The target was a bacterial HEPN domain-containing protein.

Target sequence: MQKTIDYWLEEAEEASKVADHLFEKKDFSYSLFFGHLAVEKIIKAIYIKKRNEHAPQIHNLVRLAEQAGIALSAEQKETLIIITAFNLESRYPDEKRSFRIKCTEQYTKVELTKIREVIKWLKSIMQS

Starting nanobody, numbered sequentially like the target: QVQLAESGGGLVQAGGSLRLSCAASGRTLSILYMGWFRQAPGKERDFVAGILVPGGITYYADSVKGRFTITRDNYKNTLYLQMDSLKPEDTAVYYCKGDALYYDEPDIVEVWGQGTLVTVSS

In silico complex, binder last:
């Protein structure tokens, strides 16, 4: 199971790097999508560490965190609800950008900062 | 479960205006996205306008930019579409869509209203 935990942590780091790169390229909605993937992957690593079983395929981050045994404050729950919304890029079947949700630079910067704070918090849970 | 109810459709002359409403009701953890789609007879359902609820970010199809305005009332949990400068090409059944997050569901759930007819006469 430690190899599987390390895999998810490495995948989360890669997603976070992609999110930063996309922000620099002004692909803001894609940046937030990959930011949310980083959060999801760390929660999966915590799930495996605490449950010693495969992480479920759950994109509802509140539900995933609670099943991983993570205690959520009201503020943390609200933040995970917002981050879950960034999954919506995967729900539009159009490969073309005509239907895609576009986020402003200012909004994205604020939300990426929140995502980075969540990632730091989740990593501290992994190390306790 | 969330239920979506559209209203405000009807018959209007070209150049006129209509305001569509979509009331969301029922239990949900959050509504993450709401949007308007339309389907003319014999055509596929096309995107019109949408709003990402966190941040209030709005998007419009090119065919309606400058003529249609999407807004949402957080307190009433209601989505609006103000349609100005209507053209016969805007004739369609207009559908409200929501992407809802439920506590007991693993994924975001797509919800649709039953639609409201807009007819624009020349």
């Amino acid at each position: 199971m430690q190899k599987t935990i390390d895999y998810w942590l490495e995948e989360a780091e890669e997603a976070s790097k992609v999110a930063d790169h996309l922000f620099e390229k002004k692909d803001f909605s894609y940046s937030l999508f990959f930011g949310h993937l980083a959060v999801e992957k760390i929660i999966k690593a915590i799930y495996i560490k605490k449950r010693n079983e495969h992480a479920p395929q759950i994109h509802n981050l509140v539900r995933l965190a609670e099943q991983a045994g993570i205690a959520l404050s009201a503020e943390q729950k609200e933040t995970l609800i917002i981050i879950t919304a960034f999954n919506l890029e995967s729900r539009y079947p159009d490969e073309k950008r005509s239907f895609r949700i576009k986020c402003t630079e200012q909004y994205t910067k604020v939300e990426l900062t929140k995502i980075r704070e969540v990632i730091k918090w989740l990593k501290s849970i992994m190390q306790s | 479960q969330v239920q979506l109810a559209e209203s405000g459709g009807g018959l209007v002359q070209a150049g006129g205006s209509l305001r569509l409403s979509c009331a969301a009701s029922g239990r949900t953890l959050s509504i993450l996205y709401m949007g308007w789609f339309r389907q003319a007879p014999g055509k596929e359902r096309d995107f019109v306008a949408g709003i990402l609820v966190p941040g209030g970010i709005t998007y419009y199809a090119d065919s309606v930019k400058g003529r249609f305005t999407i807004t949402r009332d957080n307190y009433k949990n209601t989505l609006y579409l103000q349609m100005d400068s209507l053209k016969p090409e805007d004739t369609a059944v207009y559908y409200c869509k929501g992407d809802a997050l439920y506590y007991d569901e693993p994924d975001i759930v797509e919800v649709w209203g039953q639609g409201t007819l807009v007819t624009v006469s020349s």

All structures and effects on binding described here came from computation, not experiment.

With L52->E in CDR2, the binder was predicted to grip the target far more loosely than the baseline, the starting nanobody. L52 had rested against target I101, and the variant yielded no reliable pose. A charged carboxylate was probably a poor partner for that hydrophobic side chain.

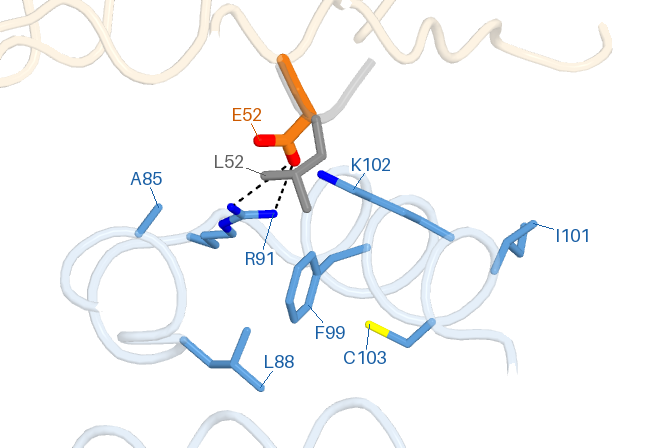
L52->E near target L88, F99 and I101, with the old side chain gray, the new one orange and target residues blue. Each close-up shows one of several predicted models, with close polar atoms joined by dashes; some don't hold up in repeat predictions, and the text doesn't count them.

Once L52->V was introduced, the nanobody became a much weaker binder in the model, again without a dependable pose. Valine kept the hydrophobic character but, being shorter, may not have reached target I101.

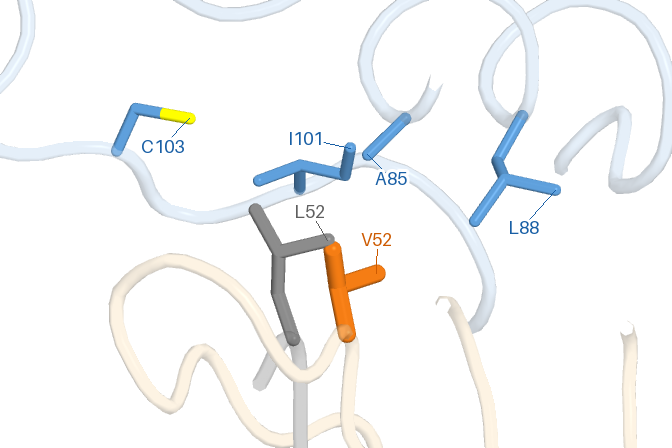
L52->V with target A85, L88 and I101.

Variant L52->I was computed to be strongly affinity-lowering and could not be placed with confidence. Isoleucine matches leucine in size but, like valine, branches next to the backbone, which suggested that shape mattered beside target I101.

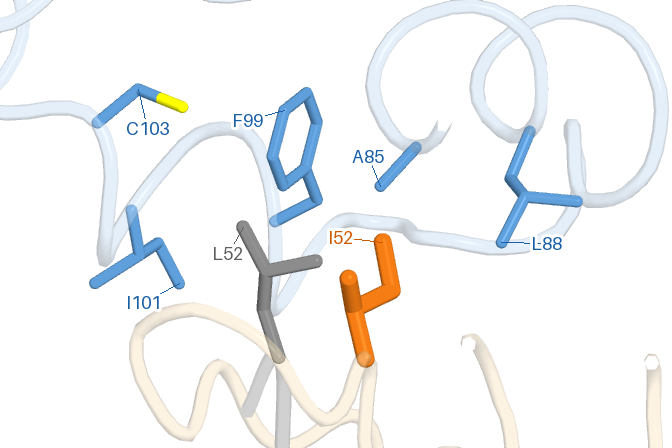
L52->I with target A85, L88, F99 and I101.

Given L32->M in CDR1, the binder was expected to bind much worse. L32 had lain against T84 and A85 on a target helix, whereas the variant's placement was uncertain. Flexible methionine may have fitted those small residues less snugly.

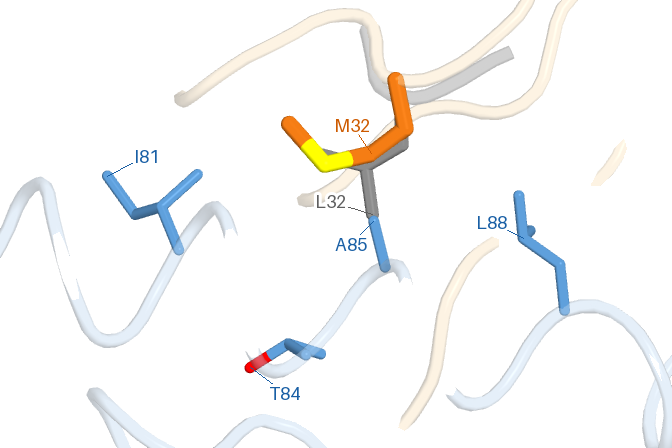
L32->M with target I81, T84 and A85.

The Y103->E variant, in CDR3, was predicted to bind far more tightly and became the baseline. The tyrosine had touched and hydrogen-bonded to target E66, while the glutamate put a like charge near it. Binder D99 gained contact with target Y92, but binder Y59 lost its contact with target I101 and its hydrogen bond to the K102 backbone. These changes did not readily explain the gain.

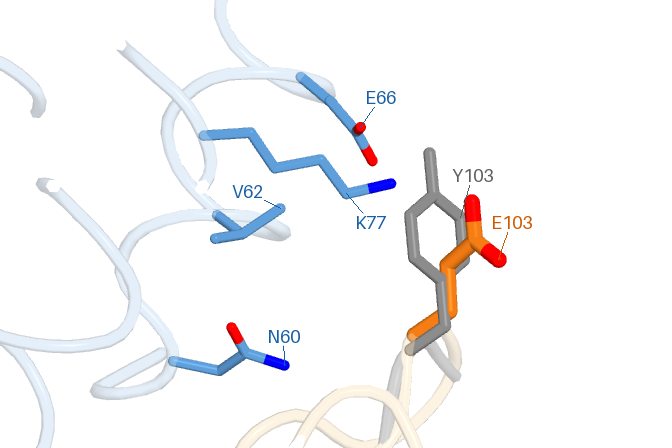
Y103->E with target N60, V62, E66 and K77.

With D99->K in CDR3, the modelled grip was far looser than the baseline's. D99 had touched target L88 and Y92 and hydrogen-bonded to the latter; lysine bonded to the target's E89 backbone instead. Binder F37, F47 and W112 gained contacts, but binder I108 lost target L88. Reversing the charge near target R91 may have contributed.

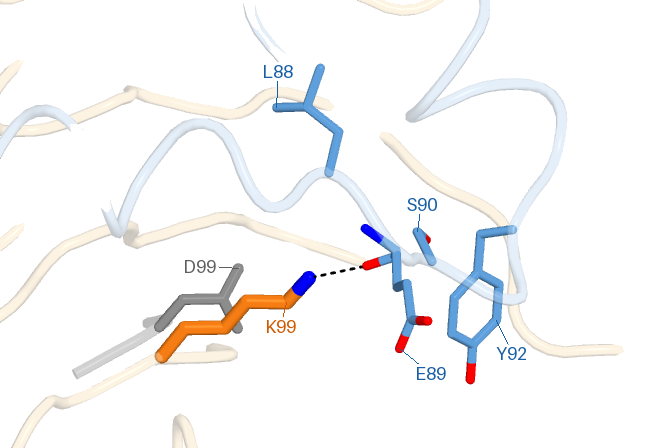
D99->K with target L88, E89 and Y92.

After P106->K in CDR3, the nanobody was neither a tighter nor a weaker binder in the prediction, so proline stayed. Lysine preserved the packing on target I58 and the backbone-to-backbone hydrogen bonds with target H59 and N60, although binder D99 lost touch with target Y92. Such bonds need no particular side chain, which probably explained the tolerance.

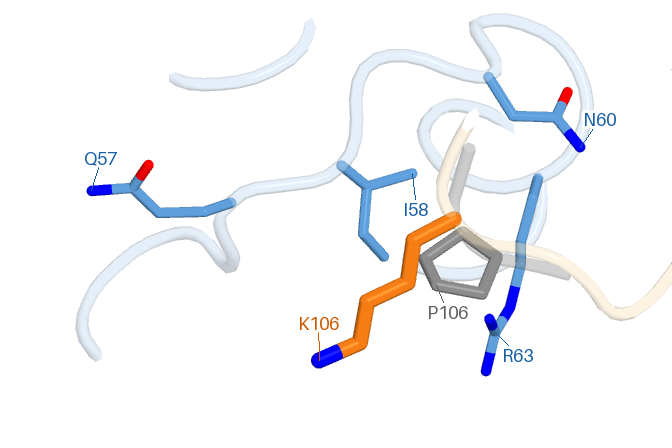
P106->K with target Q57, I58, N60 and R63.

Variant L32->H was modelled as strongly affinity-lowering, with no trustworthy pose. A flat, polar ring was presumably a poor substitute for leucine against the methyl groups of target T84 and A85.

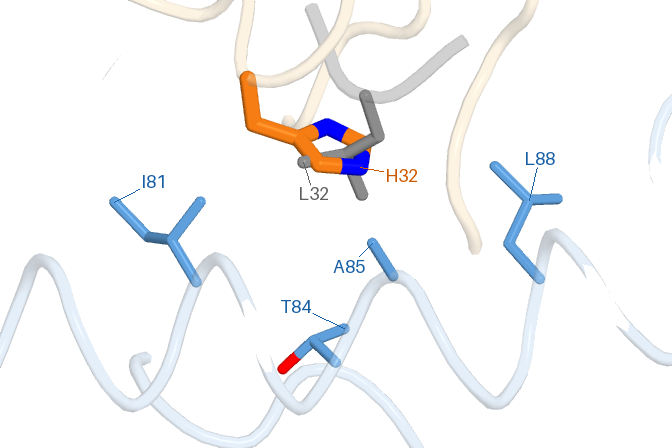
L32->H with target T84, A85 and L88.

Given D99->L, the binder was expected to bind much worse, and its position on the target was unresolved. Leucine could not reproduce aspartate's hydrogen bond to target Y92. Like lysine, it also removed a negative charge that the site appeared to favor.

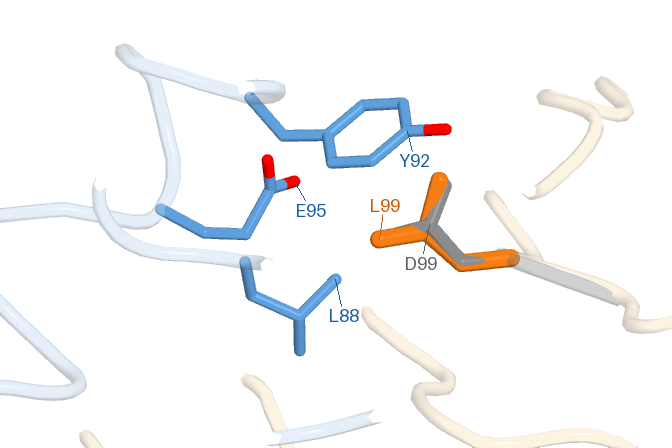
D99->L with target L88, Y92 and E95.

The L32->I variant was predicted to bind far less tightly than the baseline. Isoleucine kept the contact with target A85 but not T84. Binder S30 reached target I81, binder D99 lost target Y92, and a backbone hydrogen bond to target R63 passed from binder D104 to E103. Together with methionine and histidine, this suggested a preference for leucine's particular shape.

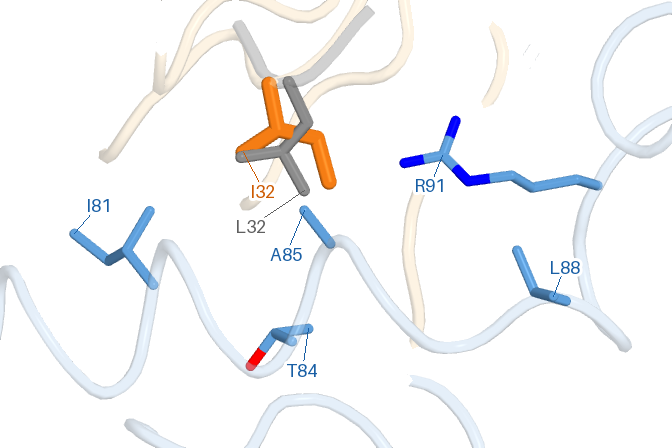
L32->I with target I81, T84 and A85.

With Y102->R in CDR3, the computed grip loosened sharply and no convincing pose emerged. Y102 had hydrogen-bonded to target N60 through its backbone, which arginine could also have done, so the contacts left this loss unexplained.

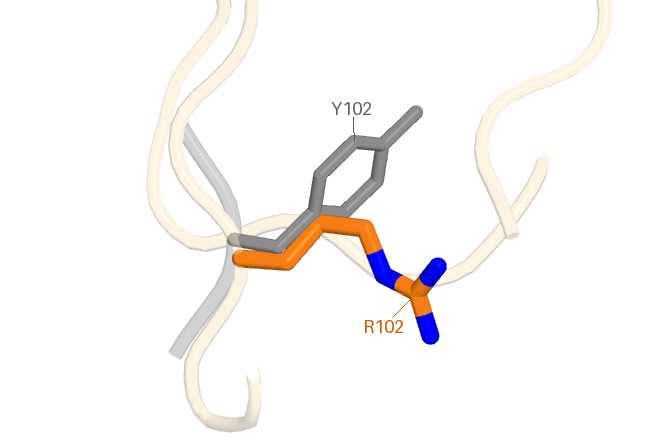
Y102->R, with no target residue close enough to be drawn.

Once G55->D was introduced in CDR2, the nanobody became a much weaker predicted binder, lacking a reliable pose. G55 had only grazed target Y107. The loop may have needed glycine's backbone freedom, or aspartate may have been repelled by nearby target E111.

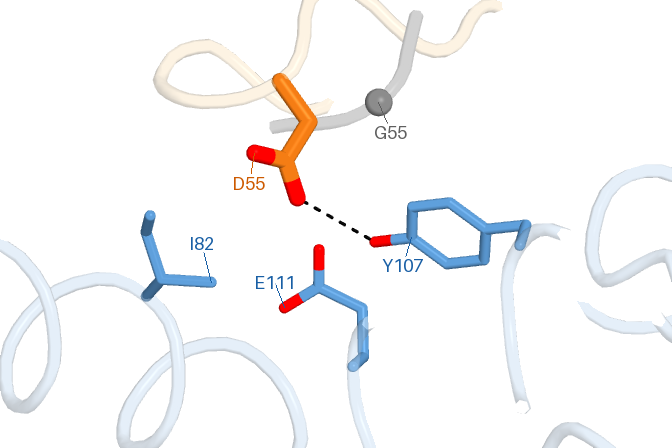
G55->D with target I82, Y107 and E111.

Variant L52->F was computed to be affinity-enhancing and became the baseline, alongside Y103->E. Where leucine had touched target I101, phenylalanine settled against target A85 and F86. Binder L32 lost target T84, and binder D104 lost its backbone hydrogen bond to target R63. The large ring apparently reached a hydrophobic patch, without the charge of glutamate or the early branching of valine and isoleucine.

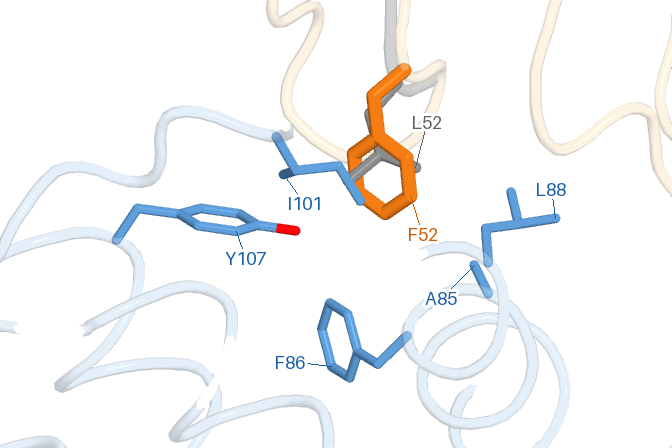
L52->F with target A85, F86, L88 and I101.

Given Y33->S in CDR1, the binder was expected to bind better, and this replacement also joined the baseline. Both side chains merely brushed target L88, and the changes lay elsewhere. Framework F37 and F47 met target Y92 and D94, respectively, and the backbone of binder P54 hydrogen-bonded to target Y107. Binder L29 lost target K77, and binder D107 lost its bond to the target's H59 backbone. Removing a bulky, little-used ring may have let the neighboring surfaces settle together.

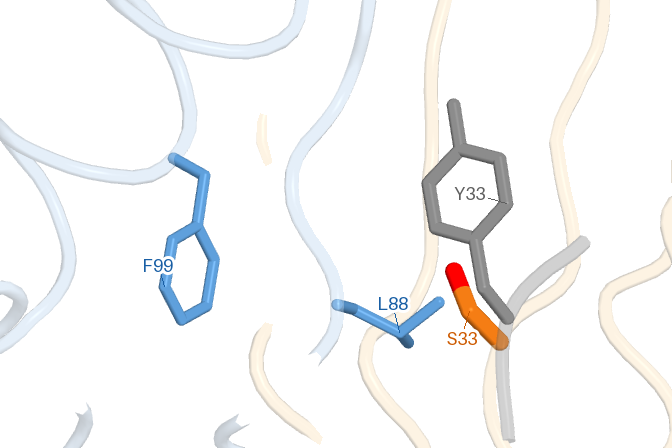
Y33->S with target L88 and F99.

The I57->R variant, in CDR2, was predicted to bind far less tightly than the baseline. Isoleucine had nestled against target F99, K102 and Y107, whereas arginine touched only target T104. Binder F52 and Y59 gained target I101, and binder F47 traded target D94 for F99, but binder F37 lost target Y92 and F52 lost F99. A long, charged side chain seemed ill suited to this partly aromatic niche.

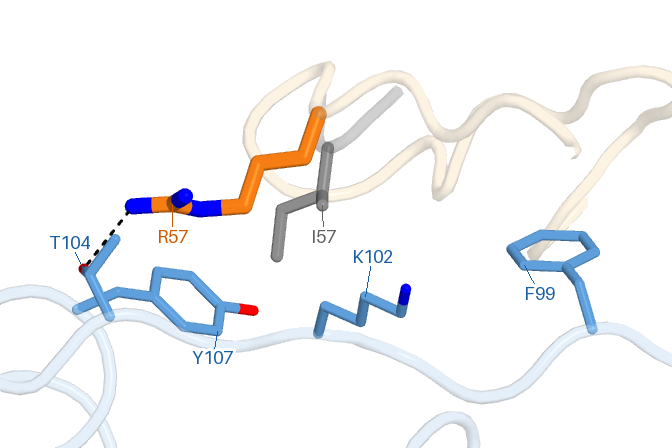
I57->R with target F99, K102, T104 and Y107.

With I57->Y, the modelled grip was looser than the baseline's, though the drop was smaller than with arginine. Tyrosine kept target Y107 but gave up F99 and K102, and binder P54 lost its backbone hydrogen bond to Y107. The niche probably fitted a compact hydrophobic side chain best.

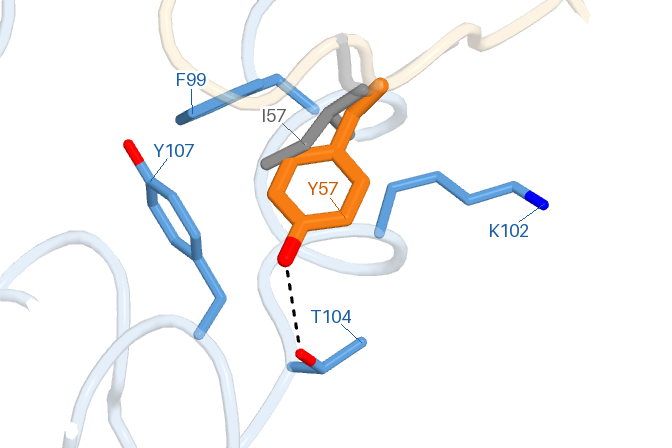
I57->Y with target F99, K102 and Y107.

After P54->R in CDR2, the nanobody became a much weaker binder in the model. Arginine kept contact with target I82 and formed a salt bridge with target E78, but lost proline's contact with A85 and backbone hydrogen bond to Y107. The pose shifted, moving binder F52 from target A85 and F86 to S98 and K102. Even with another new salt bridge, from binder D99 to target R91, the added charge pairs apparently could not offset the disrupted packing.

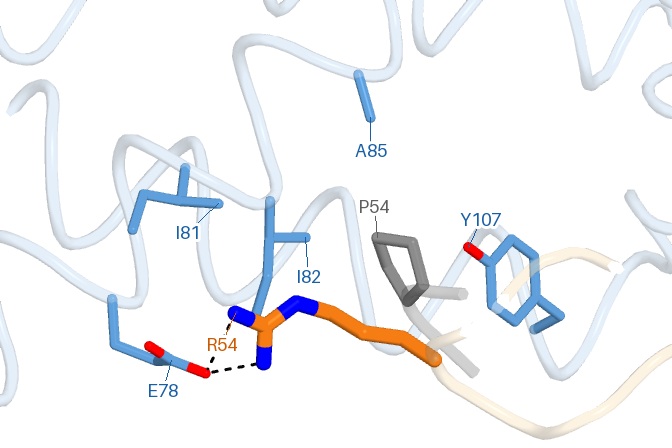
P54->R with target E78, I82, A85 and Y107.

Variant D99->E was predicted to be affinity-preserving, and aspartate was retained. D99 had touched target L88, while the longer glutamate formed a salt bridge with target R91 and approached the like-charged target E95. Binder L29 and F52 gained contacts, but binder E110 lost its own bridge to R91 and binder I108 lost L88. The gains and losses seemed to cancel, and keeping the negative charge may have spared this variant the penalty seen with lysine and leucine.

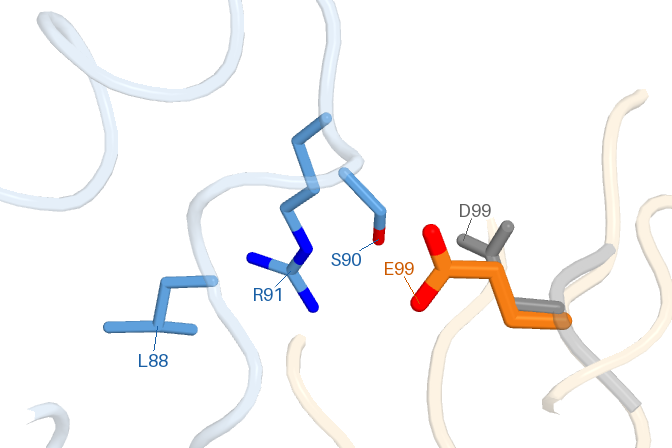
D99->E with target L88, S90 and R91.

The best design overall carried Y33->S + L52->F + Y103->E. It was predicted to bind far better than the starting nanobody, with a confidently modelled interface.

Final sequence: QVQLAESGGGLVQAGGSLRLSCAASGRTLSILSMGWFRQAPGKERDFVAGIFVPGGITYYADSVKGRFTITRDNYKNTLYLQMDSLKPEDTAVYYCKGDALYEDEPDIVEVWGQGTLVTVSS

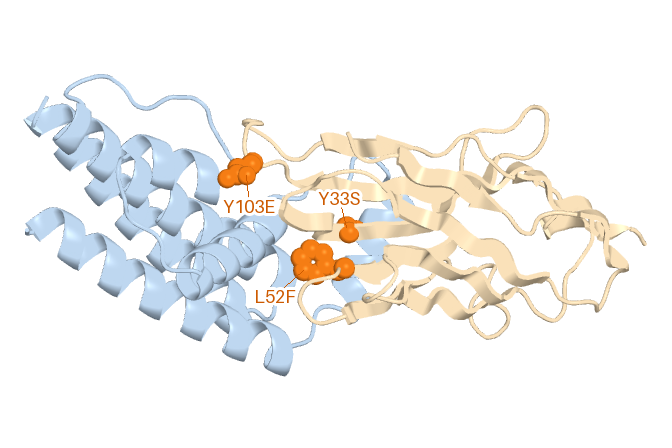
The final complex, with the target pale blue, the binder pale orange and the side chains that differ from the start as orange spheres.

For this target, the predictions favored well-fitted hydrophobic side chains in CDR1 and CDR2. In the final model, binder F52 covered target A85, F86, L88 and F99, L32 met A85, P54 met I82 and A85, and I57 lay against F99, K102 and Y107. The preferences were an aromatic ring at 52, leucine at 32, proline at 54 and a compact hydrophobe at 57, supported by small serine at 33 and glycine at 55.

In CDR3, the predictions favored an acidic side chain at 99, tyrosine over arginine at 102, and glutamate at 103, which in the final model formed a salt bridge with target K77. The backbone of binder residues 102, 105 and 106 held the target's H59 and N60 loop, and position 106 accepted either proline or lysine. Binder L101 and I108 added packing, while K97 and E110 paired with target E95 and R91, though none of these four was varied.

The predictions argued against charged side chains at binder positions 52, 54, 55 and 57, branching next to the backbone at 32 and 52, a bulky ring at 57, and removing the negative charge at 99. They also argued against trading established packing for a new salt bridge.